Edits to a nanobody directed at an N-acetyltransferase domain-containing protein

The target was an N-acetyltransferase domain-containing protein from Pseudomonadota.

Target sequence: MSDIERHVSDTKGRYVLTRDGVEAELTYSIMSPQRIIADHTGVPDALRGSGAGRELVERLVADARAEGVTIIALCPFVRAQASRHPEWADVFS

Starting nanobody, numbered sequentially along the chain: QVQLVETGGGLVQPGGSLRLSCTASGFTFSSYNLTWYRQAPGKQRELVAVIGADGSGTNYTDSVRGRFTISRDNTKNMVYLQMNSLKPEDTAVYYCNVGSYDSWGQGTQVTVSS

Backbone model:
Amino acid sequence: MSDIERHVSDTKGRYVLTRDGVEAELTYSIMSPQRIIADHTGVPDALRGSGAGRELVERLVADARAEGVTIIALCPFVRAQASRHPEWADVFS
Amino acid sequence: QVQLVETGGGLVQPGGSLRLSCTASGFTFSSYNLTWYRQAPGKQRELVAVIGADGSGTNYTDSVRGRFTISRDNTKNMVYLQMNSLKPEDTAVYYCNVGSYDSWGQGTQVTVSS
């Protein structure tokens, strides 16, 4: 099962993927209710090559789409994922 | 320990300018995005501007776009906020912050009043 949890405050959000007791994360800053900045993606070596980082970005994209939110990809990993997925162009700016 | 020290605040008339500075230590400065936030009395802290680790990727909240400019000097571990055409609505304590770090400095007070 997908073990991605989302934690949101007034200024920041964090997605945490847990797999076999190991955590990967994607963090963002909230600029407005309609605009967020993807800041950081952290995937431990134990999860490298498992698709954990991609799964985190996929969840971010799905939530952004459902909530009418645009993502600014400052995180290099998120930027690379966005460039490989032209079908996500509607949520990235 | 991450330390963020904001300076440059003060009292200024509407239409005036200020330049805020933030000195950062305790982390590899050039590896992180940097942000400016502000908090007005009785309001939640809000993001004002962001700049990418290499100095690119600048972005601004709508209320300051065209008036404020974020910049950084990775050789000095400094981030700046140039604030032009200041309005009373810009009155707040301004904070710098690093990436997703959840700790805050003392901030610097900006007061825009005639």

All structures and changes in binding described here were computed, and none was measured.

The first mutant, Gly99Ser in CDR3, ranked about level with the starting nanobody. The serine kept the backbone hydrogen bond to target Lys12 and came to rest against target Asp39, while neighbouring binder Ser100 lost contact with target Thr27. Gain and loss may have cancelled. The starting design remained the parent sequence, the best so far and the basis for further edits.

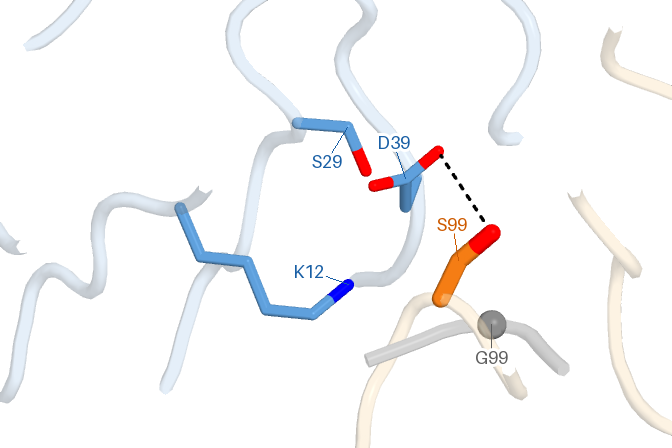
Gly99Ser with target Lys12, Ser29 and Asp39, showing the old side chain in gray, the new one in orange and target residues in blue. Throughout, dashed lines are the polar contacts of just the one model drawn; the text counts only contacts that most of the models share.

Val50Ser + Gly57Pro + Asn59Glu + Asn97Ser also left the ranking essentially unchanged and was not kept. In CDR2, Ser50 only grazed target Ile37 and Leu74, against which the valine had packed, but Pro57 moved onto Leu74. Glu59 retained target Ile72 and let go of Met31. In CDR3, Ser97 preserved the hydrogen bond to target Lys12, which binder Tyr101 and Trp104 now also engaged. These additions may have offset the weaker hydrophobic packing at position 50.

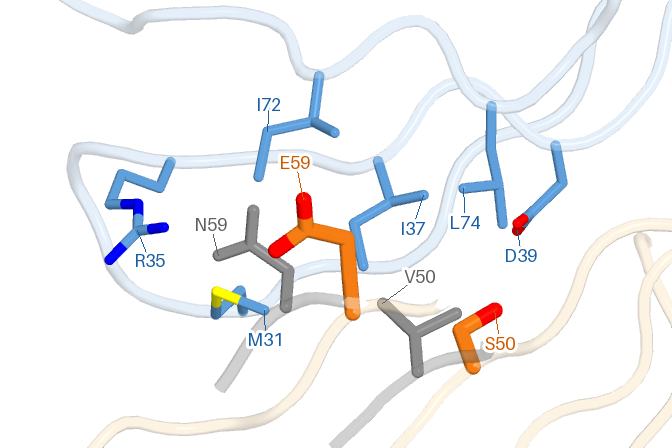
Asn59Glu and Val50Ser with target Met31, Arg35, Ile37, Asp39, Ile72 and Leu74.

Asn33Leu, in CDR1, gave a poorer predicted binder and was discarded. The asparagine had lain against target Leu74. The leucine touched both Leu74 and Asp39, and binder Trp104 gained contact with target Lys12. The added contacts did not explain the decline.

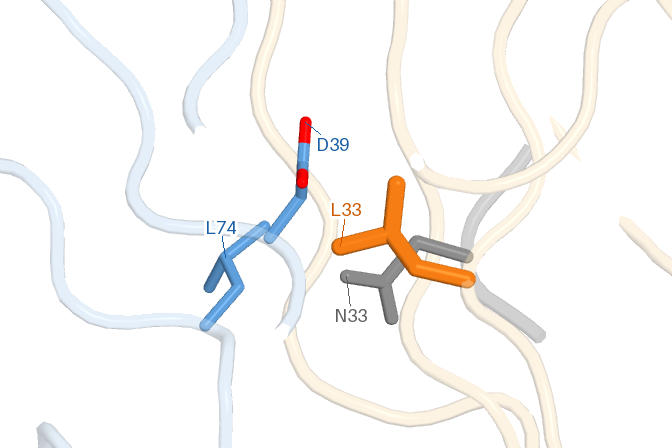
Asn33Leu with target Asp39 and Leu74.

With Tyr101Lys in CDR3, the modelled interface improved, and this mutant became the parent sequence. Both tyrosine and lysine made only marginal contact with target Lys12, but adjacent binder Ser100 shifted from target Thr27 to His40. The benefit was probably indirect, arising from a change in the loop's position or from a positive charge on the face that meets target Asp10 and Asp39.

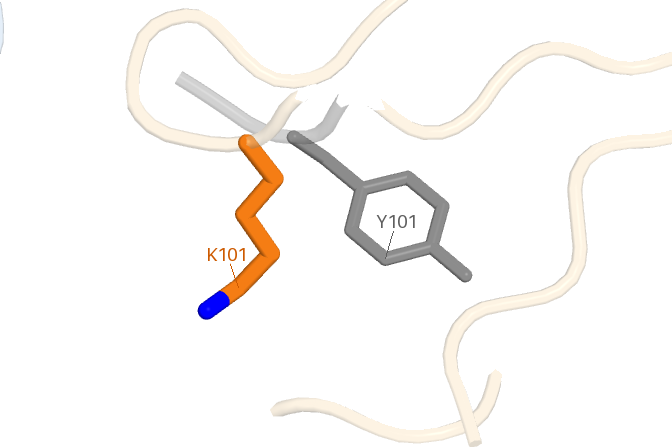
Tyr101Lys, with no target residue close enough to be drawn.

Reversing that charge with Lys101Glu produced a mutant that ranked lower, so the lysine stayed. The glutamate likewise hardly reached target Lys12, and binder Ser100 lost its contact with target His40. This was consistent with position 101 acting through charge or through its neighbour.

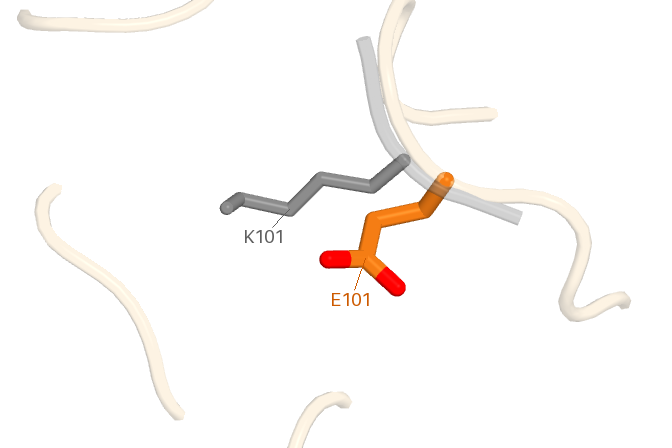
Lys101Glu, with no target residue near enough to appear.

Asn33Met + Asn59Trp was a far poorer predicted binder and was dropped. In the parent sequence, these asparagines rested on target Leu74 and Ile72, respectively. The mutant could not be placed reliably on the target, so its contacts could not be read. The larger side chains may have crowded the interface, but neither edit could be singled out.

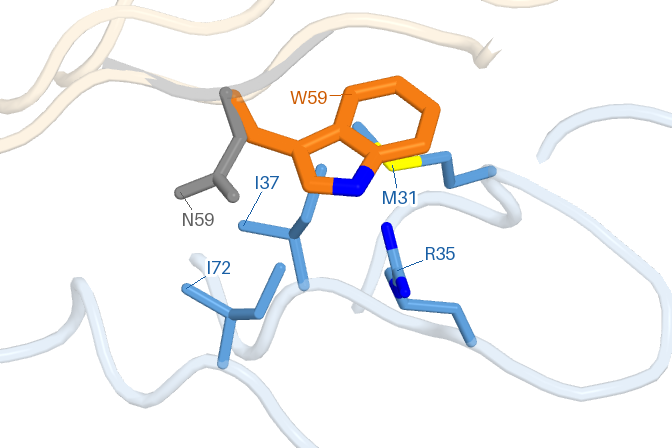
Asn59Trp laid onto the parent's pose, with target Met31, Arg35, Ile37 and Ile72.

The modelled interface deteriorated sharply with Val50Gly + Gly99Asn, which was also rejected. Removing the valine side chain abolished its packing against target Ile37 and Leu74. Asn99 formed a hydrogen bond to target Asp39 but gave up the backbone bond to Lys12. Uncovering the hydrophobic patch was a plausible cost, although the change in CDR3 could also have been responsible.

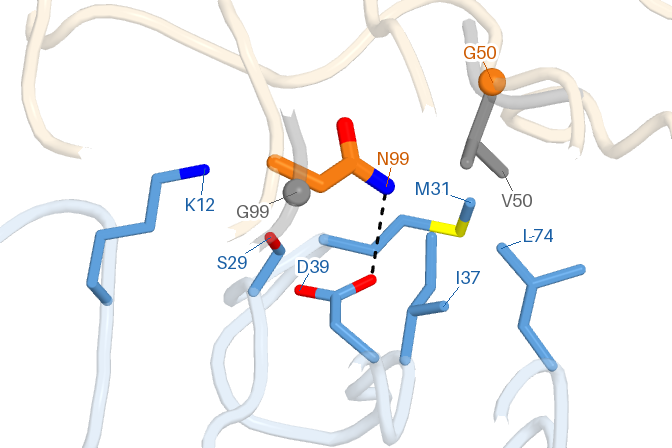
Gly99Asn and Val50Gly with target Lys12, Ser29, Met31, Ile37, Asp39 and Leu74.

Asn33Val + Gly99Ala ranked higher and replaced the parent sequence. Val33 added target Asp39 to the existing contact with Leu74. Ala99 packed against Asp39 in place of the backbone bond to target Lys12, and binder Ser100 regained target Thr27. Leucine at position 33 had reached the same residues and ranked lower, suggesting that a compact side chain fitted better, though the alanine may have supplied the gain.

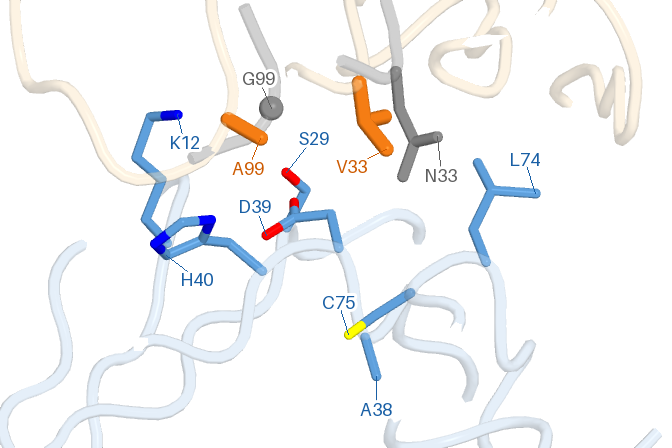
Asn33Val and Gly99Ala with target Lys12, Ser29, Ala38, Asp39, His40, Leu74 and Cys75.

Val33Tyr + Val50Trp + Gly52Asp + Ser100Glu ranked far lower and was set aside. No dependable binding arrangement emerged. Large aromatic rings had replaced the valines that fitted against target Leu74, and acidic groups had been introduced at positions bordering target Leu74 and His40. Crowding or poorly accommodated charge could each have disrupted the fit.

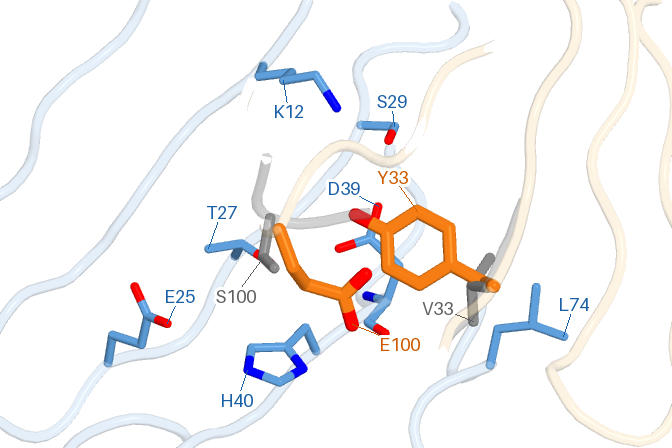
Ser100Glu and Val33Tyr laid onto the parent's pose, with target Lys12, Glu25, Thr27, Ser29, Asp39, His40 and Leu74.

Ser56Gly, in CDR2, made no appreciable difference to the ranking and was not adopted. Neither residue had a persistent contact with the target, suggesting that this side chain contributed little.

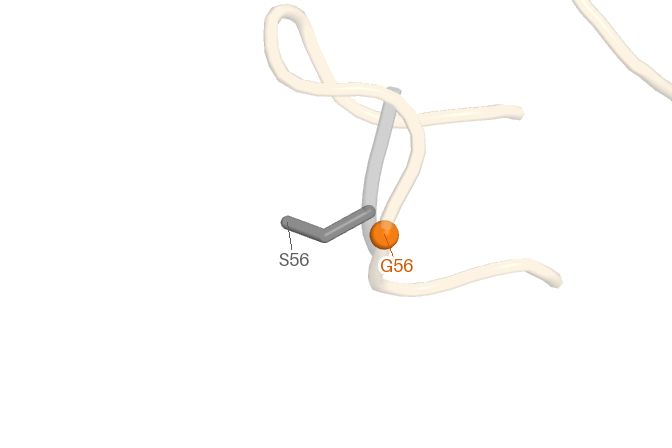
Ser56Gly, with no target residue within drawing range.

Val50Leu + Ile51Thr + Gly52Ala + Asn97His gave a much poorer predicted binder, and the parent sequence stood. Its position on the target was too uncertain to assign contacts. The edits had altered the CDR2 stretch facing target Ile37 and Leu74 and replaced the asparagine bonded to target Lys12. Even conservative changes may have been hard to fit here, but their effects could not be separated from that of the histidine.

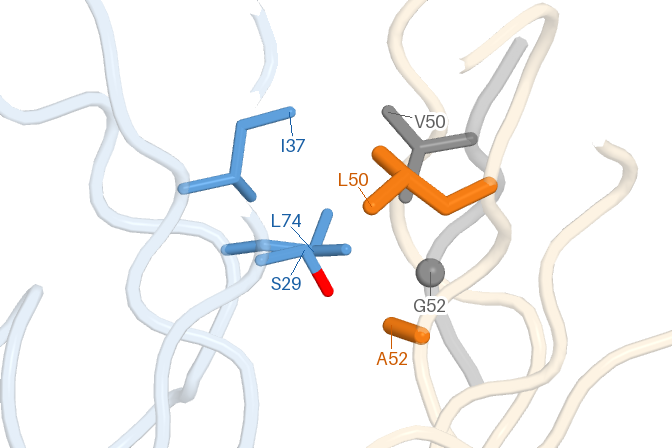
Val50Leu and Gly52Ala with target Ser29, Ile37 and Leu74.

Leu34Met + Gly52Ser + Gly57Ile + Asn59Val was a better predicted binder and became the parent sequence. Where the glycines had only brushed target Leu74, Ser52 and Ile57 now packed against it, and Ile57 also reached Arg79 on a target helix. Val59 extended the contact with target Ile72 to Met31 and Ile37. Met34, like the leucine before it, made no lasting contact, while binder Ala99 recovered the backbone bond to target Lys12. Fuller coverage of the hydrophobic patch was the likely source of the gain, although no edit was tested alone.

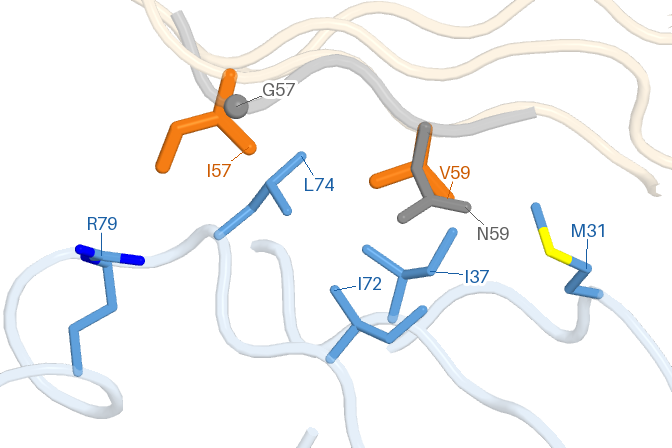
Asn59Val and Gly57Ile with target Met31, Ile37, Ile72, Leu74 and Arg79.

Thr35Gln, in CDR1, ranked about the same and was not carried forward. The threonine had scarcely reached target Ser29, whereas the longer glutamine formed hydrogen bonds to both Ser29 and Lys12. In the framework, however, binder Tyr37 lost its bond to the backbone of target Thr11, and binder Leu47 lost contact with target Ile37. The new bonds appeared to come at the expense of existing interactions.

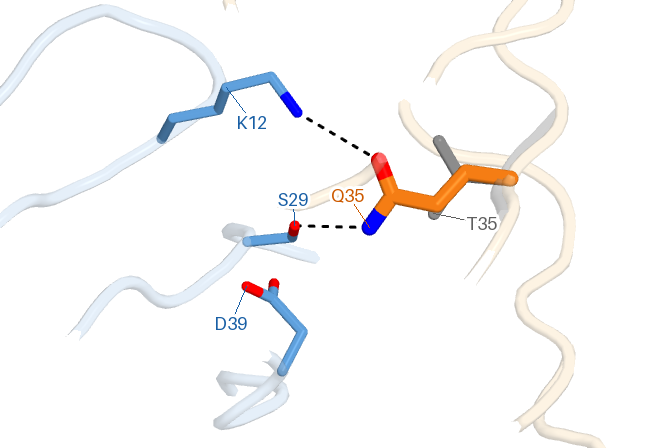
Thr35Gln with target Lys12, Ser29 and Asp39.

With Ile57Tyr, the modelled interface deteriorated, and the isoleucine was retained. The tyrosine still lay against target Leu74 but no longer met Arg79. This single edit suggested that a branched aliphatic side chain spanned these residues better than a flat aromatic ring.

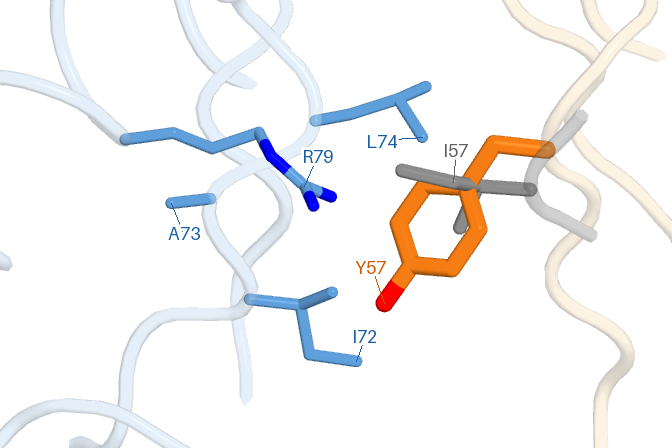
Ile57Tyr with target Ile72, Ala73, Leu74 and Arg79.

Ser52Tyr + Val59Ile + Asn97Asp + Ser100His ranked far lower and was discarded. Tyr52 added target Pro76 to its contact with Leu74, Ile59 exchanged target Met31 for Leu74, Asp97 formed a salt bridge with target Lys12, and His100 stayed on target His40. Meanwhile, binder Val50 lost target Leu74 and binder Ile57 lost target Arg79. The larger CDR2 residues may have displaced their neighbours, and the salt bridge did not rescue the combination.

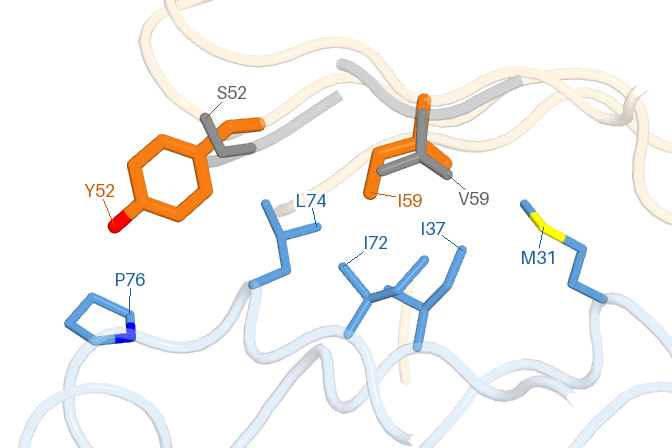
Val59Ile and Ser52Tyr with target Met31, Ile37, Ile72, Leu74 and Pro76.

Asn97Gln + Lys101Asn was a poorer predicted binder and was not kept. Gln97 touched target Lys12 without the asparagine's hydrogen bond. Asn101 gained a backbone bond to Lys12, and binder Tyr37 bonded to target Ser29, but binder Ala99 lost its bond to Lys12 and binder Ser100 left target His40. The rearranged CDR3 contacts or the loss of positive charge could have accounted for the decline.

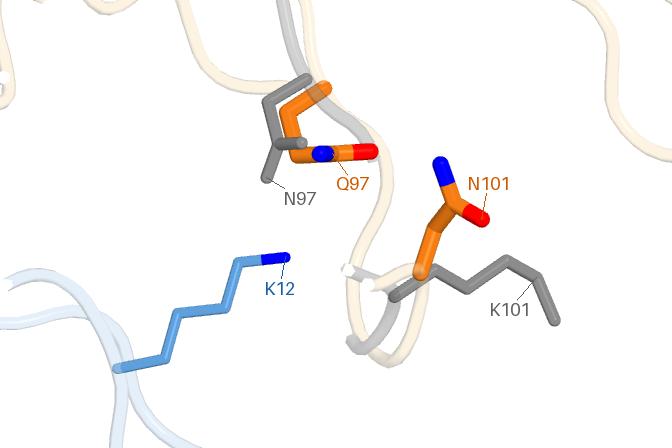
Asn97Gln and Lys101Asn with target Lys12.

The best design therefore carried Asn33Val + Leu34Met + Gly52Ser + Gly57Ile + Asn59Val + Gly99Ala + Tyr101Lys. It ranked far higher than the starting nanobody, and its interface was predicted with confidence.

Final sequence: QVQLVETGGGLVQPGGSLRLSCTASGFTFSSYVMTWYRQAPGKQRELVAVISADGSITVYTDSVRGRFTISRDNTKNMVYLQMNSLKPEDTAVYYCNVASKDSWGQGTQVTVSS

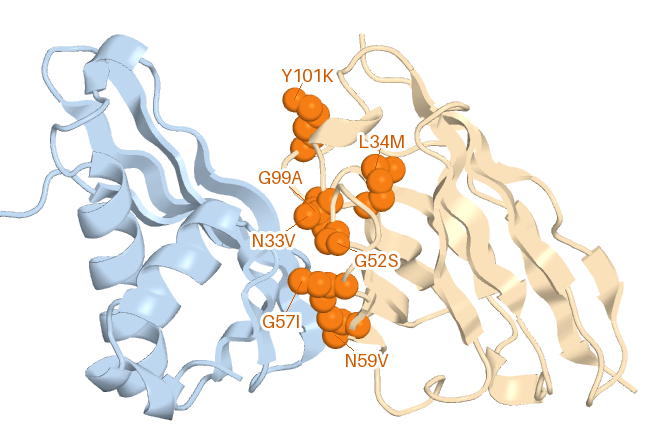
The whole final complex, with the target in pale blue, the binder in pale orange and side chains that differ from the start as orange spheres.

For this target, the predictions favored covering the hydrophobic strand residues Met31, Ile37 and Ile72 and the loop residue Leu74 with modestly sized side chains. Binder Val33, Leu47, Val50 and Val59 did this, with a small serine at position 52 and an isoleucine at 57 that also reached target Arg79. At the polar part of the site, they favored a short hydrogen-bonding residue at binder position 97 for target Lys12, a small residue at 99 against target Asp39, and Ser100 against target His40. Lysine was preferred at 101 despite little direct contact. In the framework, binder Tyr37 bonded to the backbone of target Thr11 and binder Asp62 formed a salt bridge with target Arg35, although neither was varied.

The predictions disfavored leucine at binder position 33, tyrosine at 57 and glutamate at 101. Bulky residues at 33, 50, 52 and 59, and glycine at 50, also appeared in mutants that ranked far lower, though only alongside other edits. New hydrogen bonds or salt bridges brought no predicted advantage in mutants that also gave up established packing.